The binder covered a largely apolar patch on the target, a polyhydroxyalkanoic acid system family protein from Burkholderiales. Phenylalanine, leucine and valine side chains from the target's helices formed the middle of this surface, bordered by glycine-containing loops, arginines and glutamates. The binder, a 68-residue minibinder, laid two helices against it.

Target sequence: MPVLHIRRSHALGLDRARELAARWTAEAEARFGMRCSPQPGEGADIVRFQRSGVQGELRVAADCFSLEARLGLVLGAFAPRIQAEIEANLDQLLAGEAGLPPATP

Starting binder sequence: SNEEIIEILEEIKEELDLFKAIIERIKERLERLKKNGGNEEEYKKVLRHYREYKREYERLKRLVEESQ

Predicted structure:
Amino acid sequence: MPVLHIRRSHALGLDRARELAARWTAEAEARFGMRCSPQPGEGADIVRFQRSGVQGELRVAADCFSLEARLGLVLGAFAPRIQAEIEANLDQLLAGEAGLPPATP
Amino acid sequence: SNEEIIEILEEIKEELDLFKAIIERIKERLERLKKNGGNEEEYKKVLRHYREYKREYERLKRLVEESQ
Repeated sequence: MPVLHIRRSHALGLDRARELAARWTAEAEARFGMRCSPQPGEGADIVRFQRSGVQGELRVAADCFSLEARLGLVLGAFAPRIQAEIEANLDQLLAGEAGLPPATP
Repeated sequence: SNEEIIEILEEIKEELDLFKAIIERIKERLERLKKNGGNEEEYKKVLRHYREYKREYERLKRLVEESQ
């Protein structure tokens, strides 16, 4: 069973990373029929996600996003395409944050 | 057995539905790239991939329909 691994570093801090993850998982639920189960933690959150043909985890930390997904037979045949799309979406999301004003201490 | 084949086809249909939704998101990215301008190479690359993915999706969809 093919497994996707996607990791991207960032400097958003945990609160802002949680906001982005919430938007990303809400889109996955609404658009892709994903069931997402967030499990908040002290230094990082785990968002488990699943639907027929997909299951995995999104790790949300102050300095990175890490995604692992297991794909069914048909989706696995398109695994490089699916990974490229997820990476493009994540890169675009993070690039949208690149010019943010400094956070107030 | 026939029941096992039916279950496999239903799983394939569910996976194809997700793939279709992914392709539609790629189409939206194309529209944004076209509207914003400024990166013709990226637009052409994504357009080529979109056309390939849509063609593969349509082929598999027809194969599944013909198996019923």

All structures and binding effects described here were computed, and none was measured. A script chose the binder edits and applied each set to the best design so far, called the reference.

## Round 1: position 11

Glu11→His, in the binder's first helix, was predicted to be neutral and was not kept. The glutamate had only grazed target Ser52 and Gly53, and the histidine grazed Ser52 alone, so there was little contact to lose. Nearby, binder Glu14 exchanged its salt bridge with target Arg51 for a hydrogen bond to Ser52, at no apparent net cost.

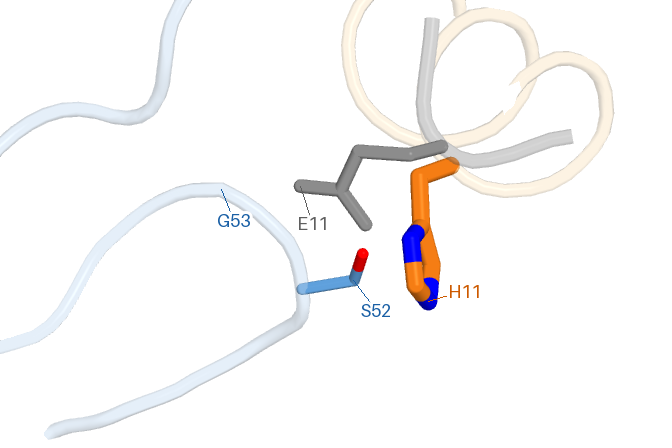
Glu11→His beside target Ser52 and Gly53, with the old side chain in gray, the new one in orange and target residues in blue. These views use one predicted model apiece and draw its polar contacts as dashes; only those that persist from model to model count as bonds in the text.

## Round 2: positions 12, 15, 21 and 25

With Ile12→Lys, Glu15→Tyr, Ala21→Gly and Arg25→Ile, the design was far less likely to bind, by the model, and was discarded. It could not be placed reliably, leaving only the old contacts to reason from. Binder Ile12 had rested on target Val74, Ala21 on target Phe32, and Arg25 had paired with target Glu27. Binder Glu15 had hydrogen-bonded to the backbone of target Val74 and Leu75, an arrangement a bulky tyrosine would probably disrupt. Any of the four edits could have contributed.

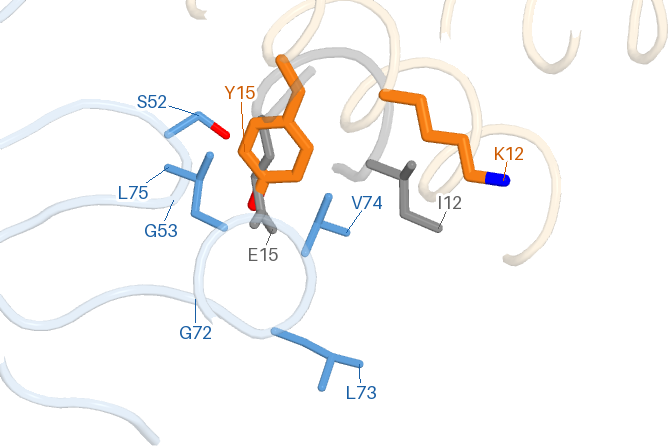
Glu15→Tyr and Ile12→Lys with target Ser52, Gly53 and Gly72 through Leu75.

## Round 3: positions 11, 15, 16 and 28

Glu11→Asp, Glu15→Gln, Leu16→Asn and Glu28→Gln were together expected to hurt badly, and the reference stood. No dependable binding geometry emerged. Though mostly conservative on paper, the edits removed the charge from binder Glu15's backbone hydrogen bonds and from binder Glu28's salt bridge with target Arg31. They also put a polar amide where leucine had covered target Val74. These possible costs could not be separated.

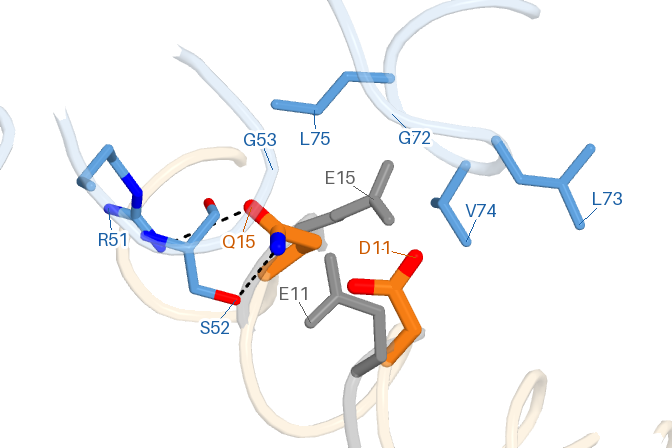
Glu15→Gln and Glu11→Asp near target Arg51 through Gly53 and Gly72 through Leu75.

## Round 4: positions 11, 22, 25 and 60

The combination of Glu11→Asp, Ile22→Val, Arg25→His and Leu60→Ser was level with the reference by the score and was not adopted. Binder Asp11 stayed peripheral, the shorter Val22 lost target Ile82, and Ser60 only brushed target Phe78. Binder His25 gave up the salt bridge to target Glu27, but gained packing against target Phe32 and a hydrogen bond to Glu85, and no longer held arginine's positive charge near target Arg31. Gains and losses may have cancelled.

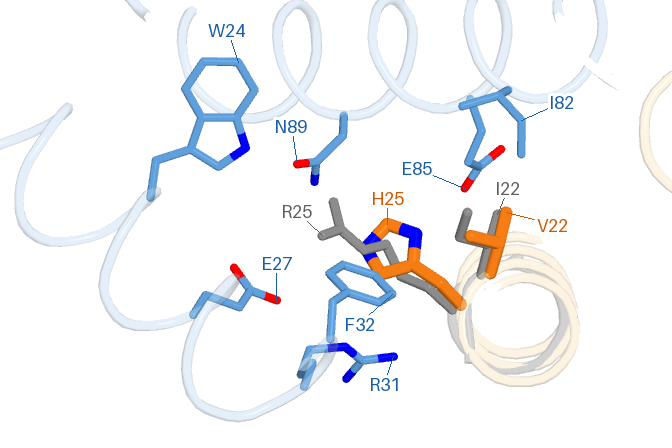
Arg25→His and Ile22→Val among target Glu27, Arg31, Phe32, Ile82, Glu85 and Asn89.

## Round 5: position 14

Glu14→Ile was predicted to be deleterious and was dropped. Isoleucine preserved the backbone hydrogen bond to target Arg51 and the contact with Ser52, but could not form the Arg51 salt bridge. That loss is a weak explanation alone, since the bridge also vanished in rounds 1 and 4. There, however, the glutamate hydrogen-bonded to Ser52 instead, so the cost here may have come from losing both polar options. Binder Glu15 also stopped packing against target Leu75, while binder Phe19 began to.

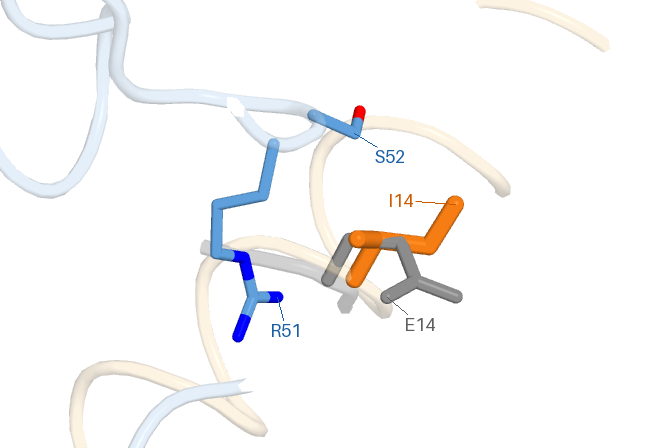
Glu14→Ile next to target Arg51 and Ser52.

## Round 6: position 15

On its own, Glu15→Trp made the design far less likely to bind, by the model, and it was rejected. The glutamate had sat against target Gly53 and Gly72, hydrogen-bonding to the backbone of Val74 and Leu75 at the start of a target helix. Exposed amide groups in such a first turn suit a carboxylate well. The variant had no trustworthy placement, plausibly because tryptophan is much larger and cannot accept those bonds.

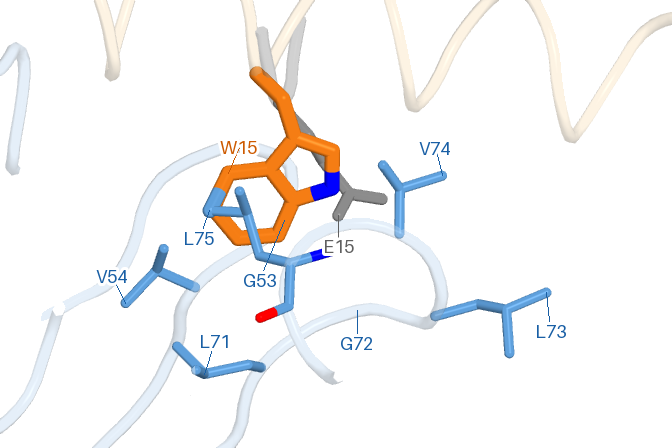
Glu15→Trp with target Gly53, Val54 and Leu71 through Leu75.

## Round 7: position 11

Glu11→Leu was expected neither to help nor to hurt, leaving the reference unchanged. Leucine merely skimmed target Ser52. A hydrophobic side chain generally pays off when it is buried, and this edge of the interface apparently offered little cover.

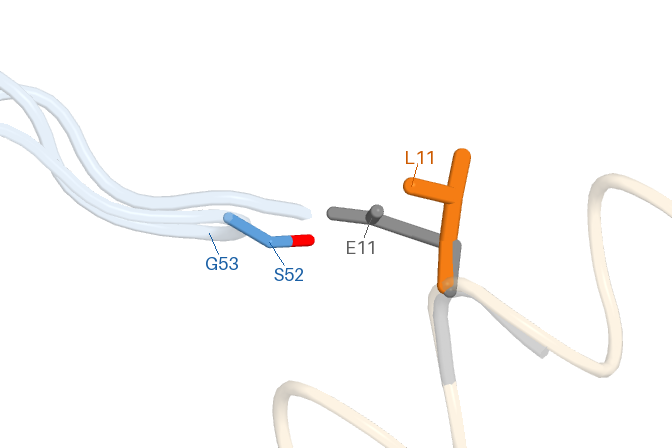
Glu11→Leu alongside target Ser52 and Gly53.

## Round 8: position 11

The charge reversal Glu11→Arg was about even by the score and was not retained. Arginine made only glancing contact with target Ser52, while binder Glu14 again traded its salt bridge with target Arg51 for a hydrogen bond to Ser52. In this background, charge at position 11 seemed to matter little.

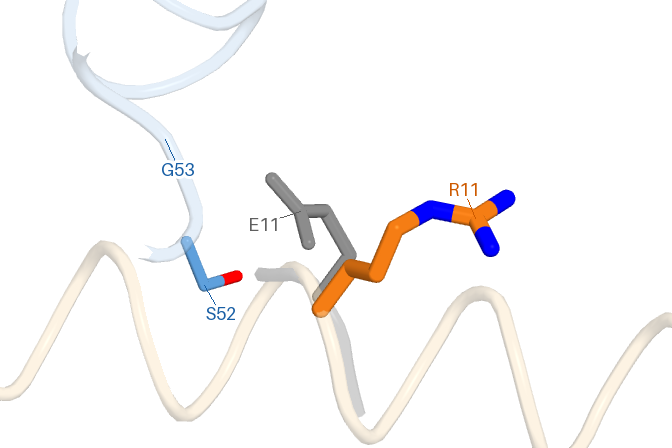
Glu11→Arg near target Ser52 and Gly53.

## Round 9: positions 18, 28, 56 and 60

Leu18→His, Glu28→Leu, Glu56→Asp and Leu60→Asp were predicted to be strongly deleterious as a set and were abandoned. Where the variant would sit was uncertain. Binder Leu18 had nestled among target Phe32, Arg51 and Leu75, while binder Glu56 and Leu60, on the second helix, had lain against target Phe78. Making both leucines polar probably spoiled this apolar packing, and the edit at 28 also removed the salt-bridge partner of target Arg31.

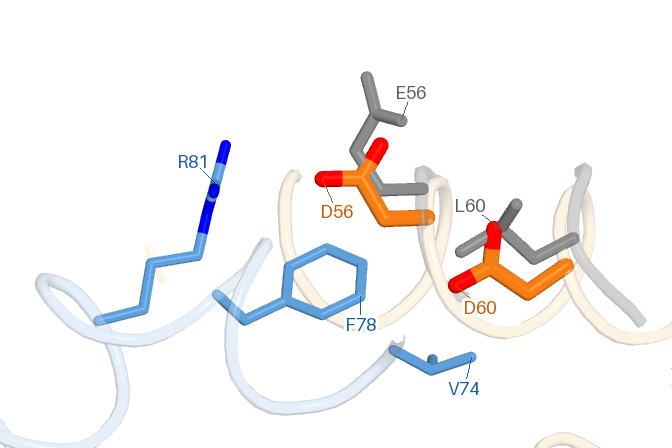
Glu56→Asp and Leu60→Asp, laid onto the earlier design's pose, with target Val74, Phe78 and Arg81.

## Round 10: position 52

Glu52→Thr left the design about as likely to bind, by the model, so the starting sequence remained the reference. Neither side chain at this second-helix position made lasting contact with the target, which fits the lack of effect.

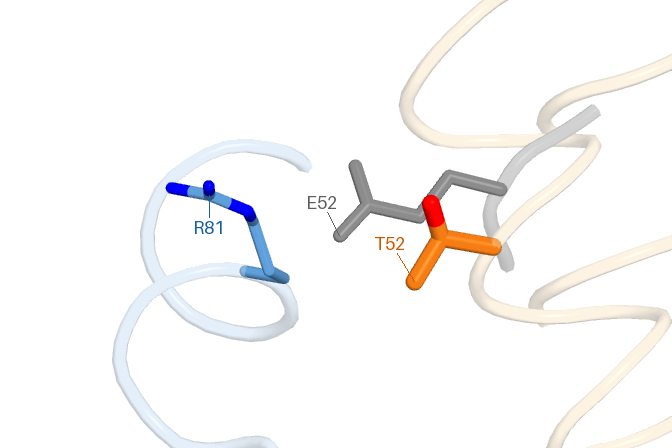
Glu52→Thr shown with target Arg81.

## Round 11: position 53

Tyr53→Met was expected to help, and the variant became the reference. Methionine lay against target Arg81, as tyrosine had. The new contacts were elsewhere: binder Phe19 reached target Leu75, and binder His49 reached target Arg81. A slimmer, more flexible side chain may have let the helices settle more closely on the target, although the contacts at position 53 itself did not explain the gain.

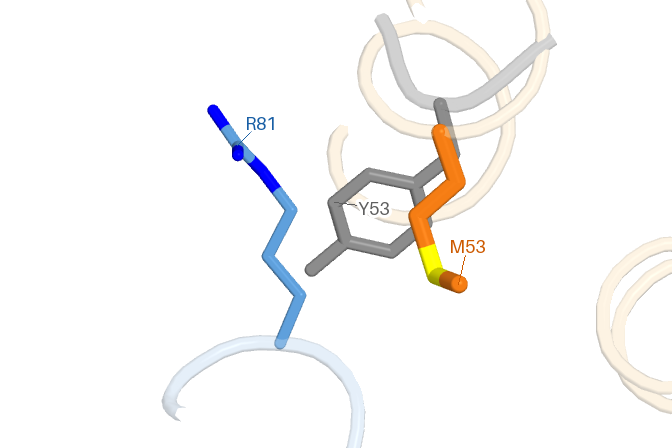
Tyr53→Met beside target Arg81.

## Round 12: positions 22, 25, 56 and 60

Ile22→Glu, Arg25→Lys, Glu56→Ile and Leu60→Phe gave a design far inferior by the score, and none was carried forward. No reliable complex was obtained. In the reference, binder Ile22 touched target Phe32 and Glu85, so a glutamate there would face both an apolar ring and a like charge. That is a plausible cause, but two side chains contacting target Phe78 and the one paired with target Glu27 changed too.

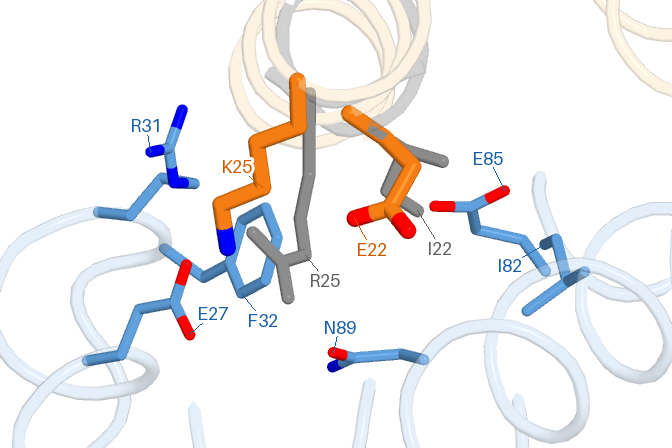
Arg25→Lys and Ile22→Glu, superposed on the earlier design's pose, with target Glu27, Arg31, Phe32, Ile82, Glu85 and Asn89.

## Round 13: positions 12, 25, 52 and 56

Together, Ile12→Val, Arg25→Tyr, Glu52→Asp and Glu56→Tyr were predicted to be beneficial, and all four joined Met53 in the reference. Binder Tyr25 kept the packing against target Arg31 and Phe32 and added a hydrogen bond to Asn89. The salt bridge with target Glu27 went, but so did the like charge beside Arg31.

On the second helix, Tyr56 covered target Ala77 as well as Phe78. Binder Asp52 touched Phe78, whereas Glu52 had formed a salt bridge with target Arg81 in the preceding reference. Binder Met53 also shifted from Arg81 to Phe78, as binder Leu60 left that ring. On the first helix, Val12 fell short of target Val74, which binder Phe19 picked up, and binder Ile22 gained target Leu75. Wider apolar coverage and reduced repulsion are reasonable explanations, but no single edit can take the credit.

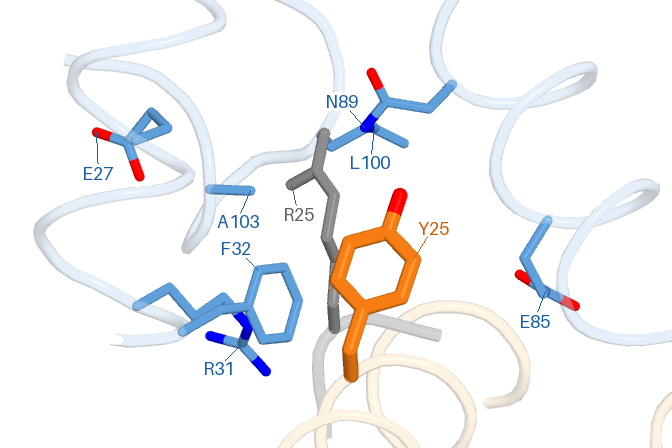
Arg25→Tyr among target Glu27, Arg31, Phe32, Glu85 and Asn89.

## Round 14: positions 14, 25, 26 and 45

After Glu14→His, Tyr25→Gly, Ile26→Val and Lys45→Arg, the design was less likely to bind, by the model, and was set aside. Binder His14 and Val26 kept their predecessors' contacts, and position 45 lost only a faint touch on target Arg81. Gly25 lost everything the tyrosine had made with target Arg31, Phe32 and Asn89, and binder Ile22 also came off Phe32. Since glycine tends to destabilize helices as well, it is the likeliest cause, though it was not tested alone.

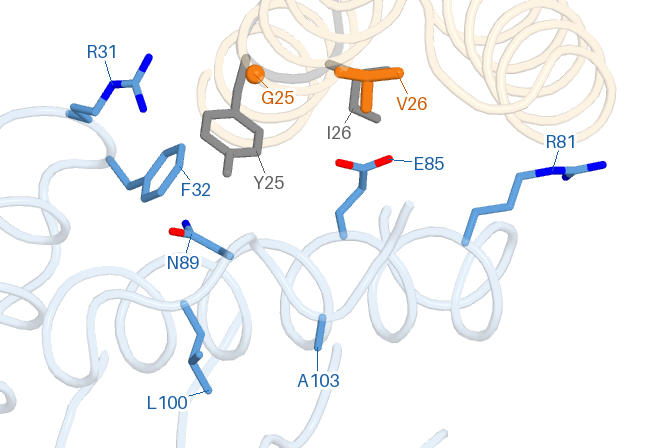
Tyr25→Gly and Ile26→Val with target Arg31, Phe32, Arg81, Glu85 and Asn89.

## Round 15: position 29

Arg29→Lys was inferior by the score, so arginine stayed. Both side chains packed and formed a salt bridge with target Glu85, and both sat near the like charge of target Arg81. The contacts therefore did not explain the result. Arginine's broader guanidinium group may simply offer better pairing geometry.

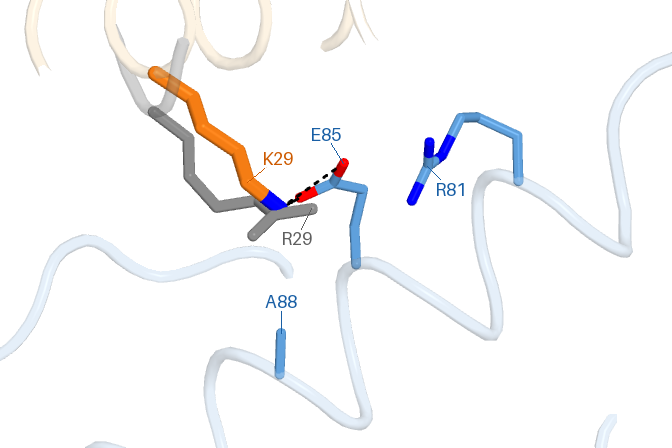
Arg29→Lys near target Arg81, Glu85 and Ala88.

## Round 16: positions 15, 16, 18 and 60

Glu15→Val, Leu16→Met, Leu18→Glu and Leu60→Ser were expected to hurt severely and were not taken up. The variant could not be positioned with confidence. Binder Glu15 had been hydrogen-bonding to the backbone of target Leu73, Val74 and Leu75, which a valine side chain cannot do. Binder Glu18 would bring a charge among target Phe32, Val54 and Leu75. Either seems more damaging than altering Leu16, which hardly met target Val74, or Leu60, which rested on it, but their shares remain unknown.

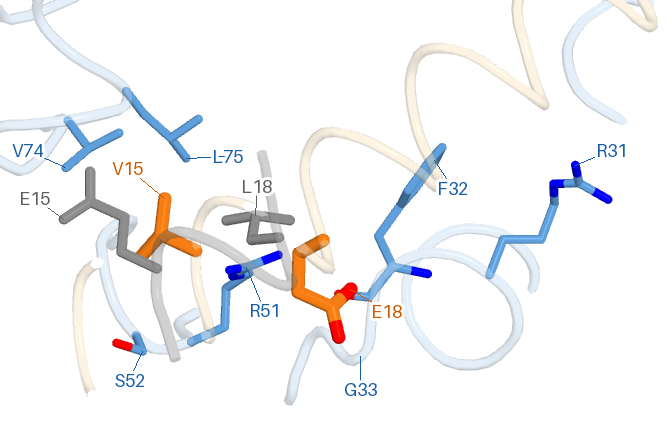
Glu15→Val and Leu18→Glu with target Arg31, Phe32, Arg51, Ser52, Val74 and Leu75.

## Round 17: position 11

Glu11→Lys was predicted to be deleterious, and the reference was retained. Where glutamate had grazed target Ser52, lysine made a backbone hydrogen bond to it. However, binder Glu15 lost its hydrogen bond and packing with target Leu75, and binder Asp52 lost target Phe78. Positive charge alone is an unconvincing cause, because arginine was neutral here, albeit in the starting design. A small shift that loosened Glu15 would fit better.

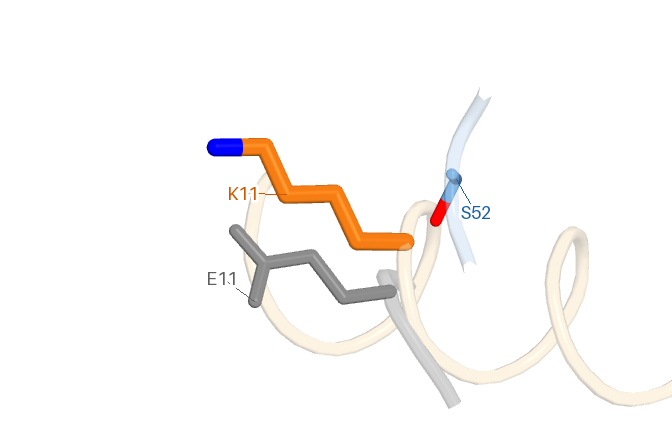
Glu11→Lys beside target Ser52.

## The final design

The best design came from round 13 and carried Ile12→Val, Arg25→Tyr, Glu52→Asp, Tyr53→Met and Glu56→Tyr. It was far superior to the start by the score, and its interface was predicted with confidence.

Final binder sequence: SNEEIIEILEEVKEELDLFKAIIEYIKERLERLKKNGGNEEEYKKVLRHYRDMKRYYERLKRLVEESQ

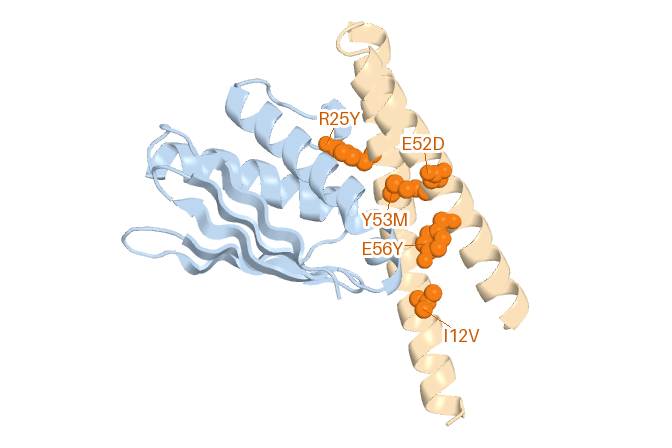
The whole final complex, with the target in pale blue, the binder in pale orange and side chains that differ from the start as orange spheres.

## What this target wants from a binder

The predictions favored a glutamate at binder position 15, capping the backbone of target Leu73 through Leu75. Every variant that replaced it fared far worse, although only tryptophan was tested alone. Beside it, the favored design kept an apolar face of Leu18, Phe19, Ala21 and Ile22 over target Phe32, Val74, Leu75 and Phe78. On the second helix, methionine was preferred to tyrosine at 53. Binder Tyr25, against target Arg31 and Phe32, and binder Asp52 and Tyr56, against target Phe78, were favored as part of a group.

At the rim, the predictions preferred glutamate to isoleucine at 14, beside target Arg51 and Ser52, and arginine to lysine at 29, opposite target Glu85. Binder Glu28 remained paired with target Arg31. Position 11 tolerated several side chains but offered no gain, and lysine there was predicted to hurt. The clearest thing to avoid was replacing Glu15. On the weaker evidence of combined edits, the predictions also disfavored polar or charged side chains at 18 and 22, and glycine on the contact face of the first helix.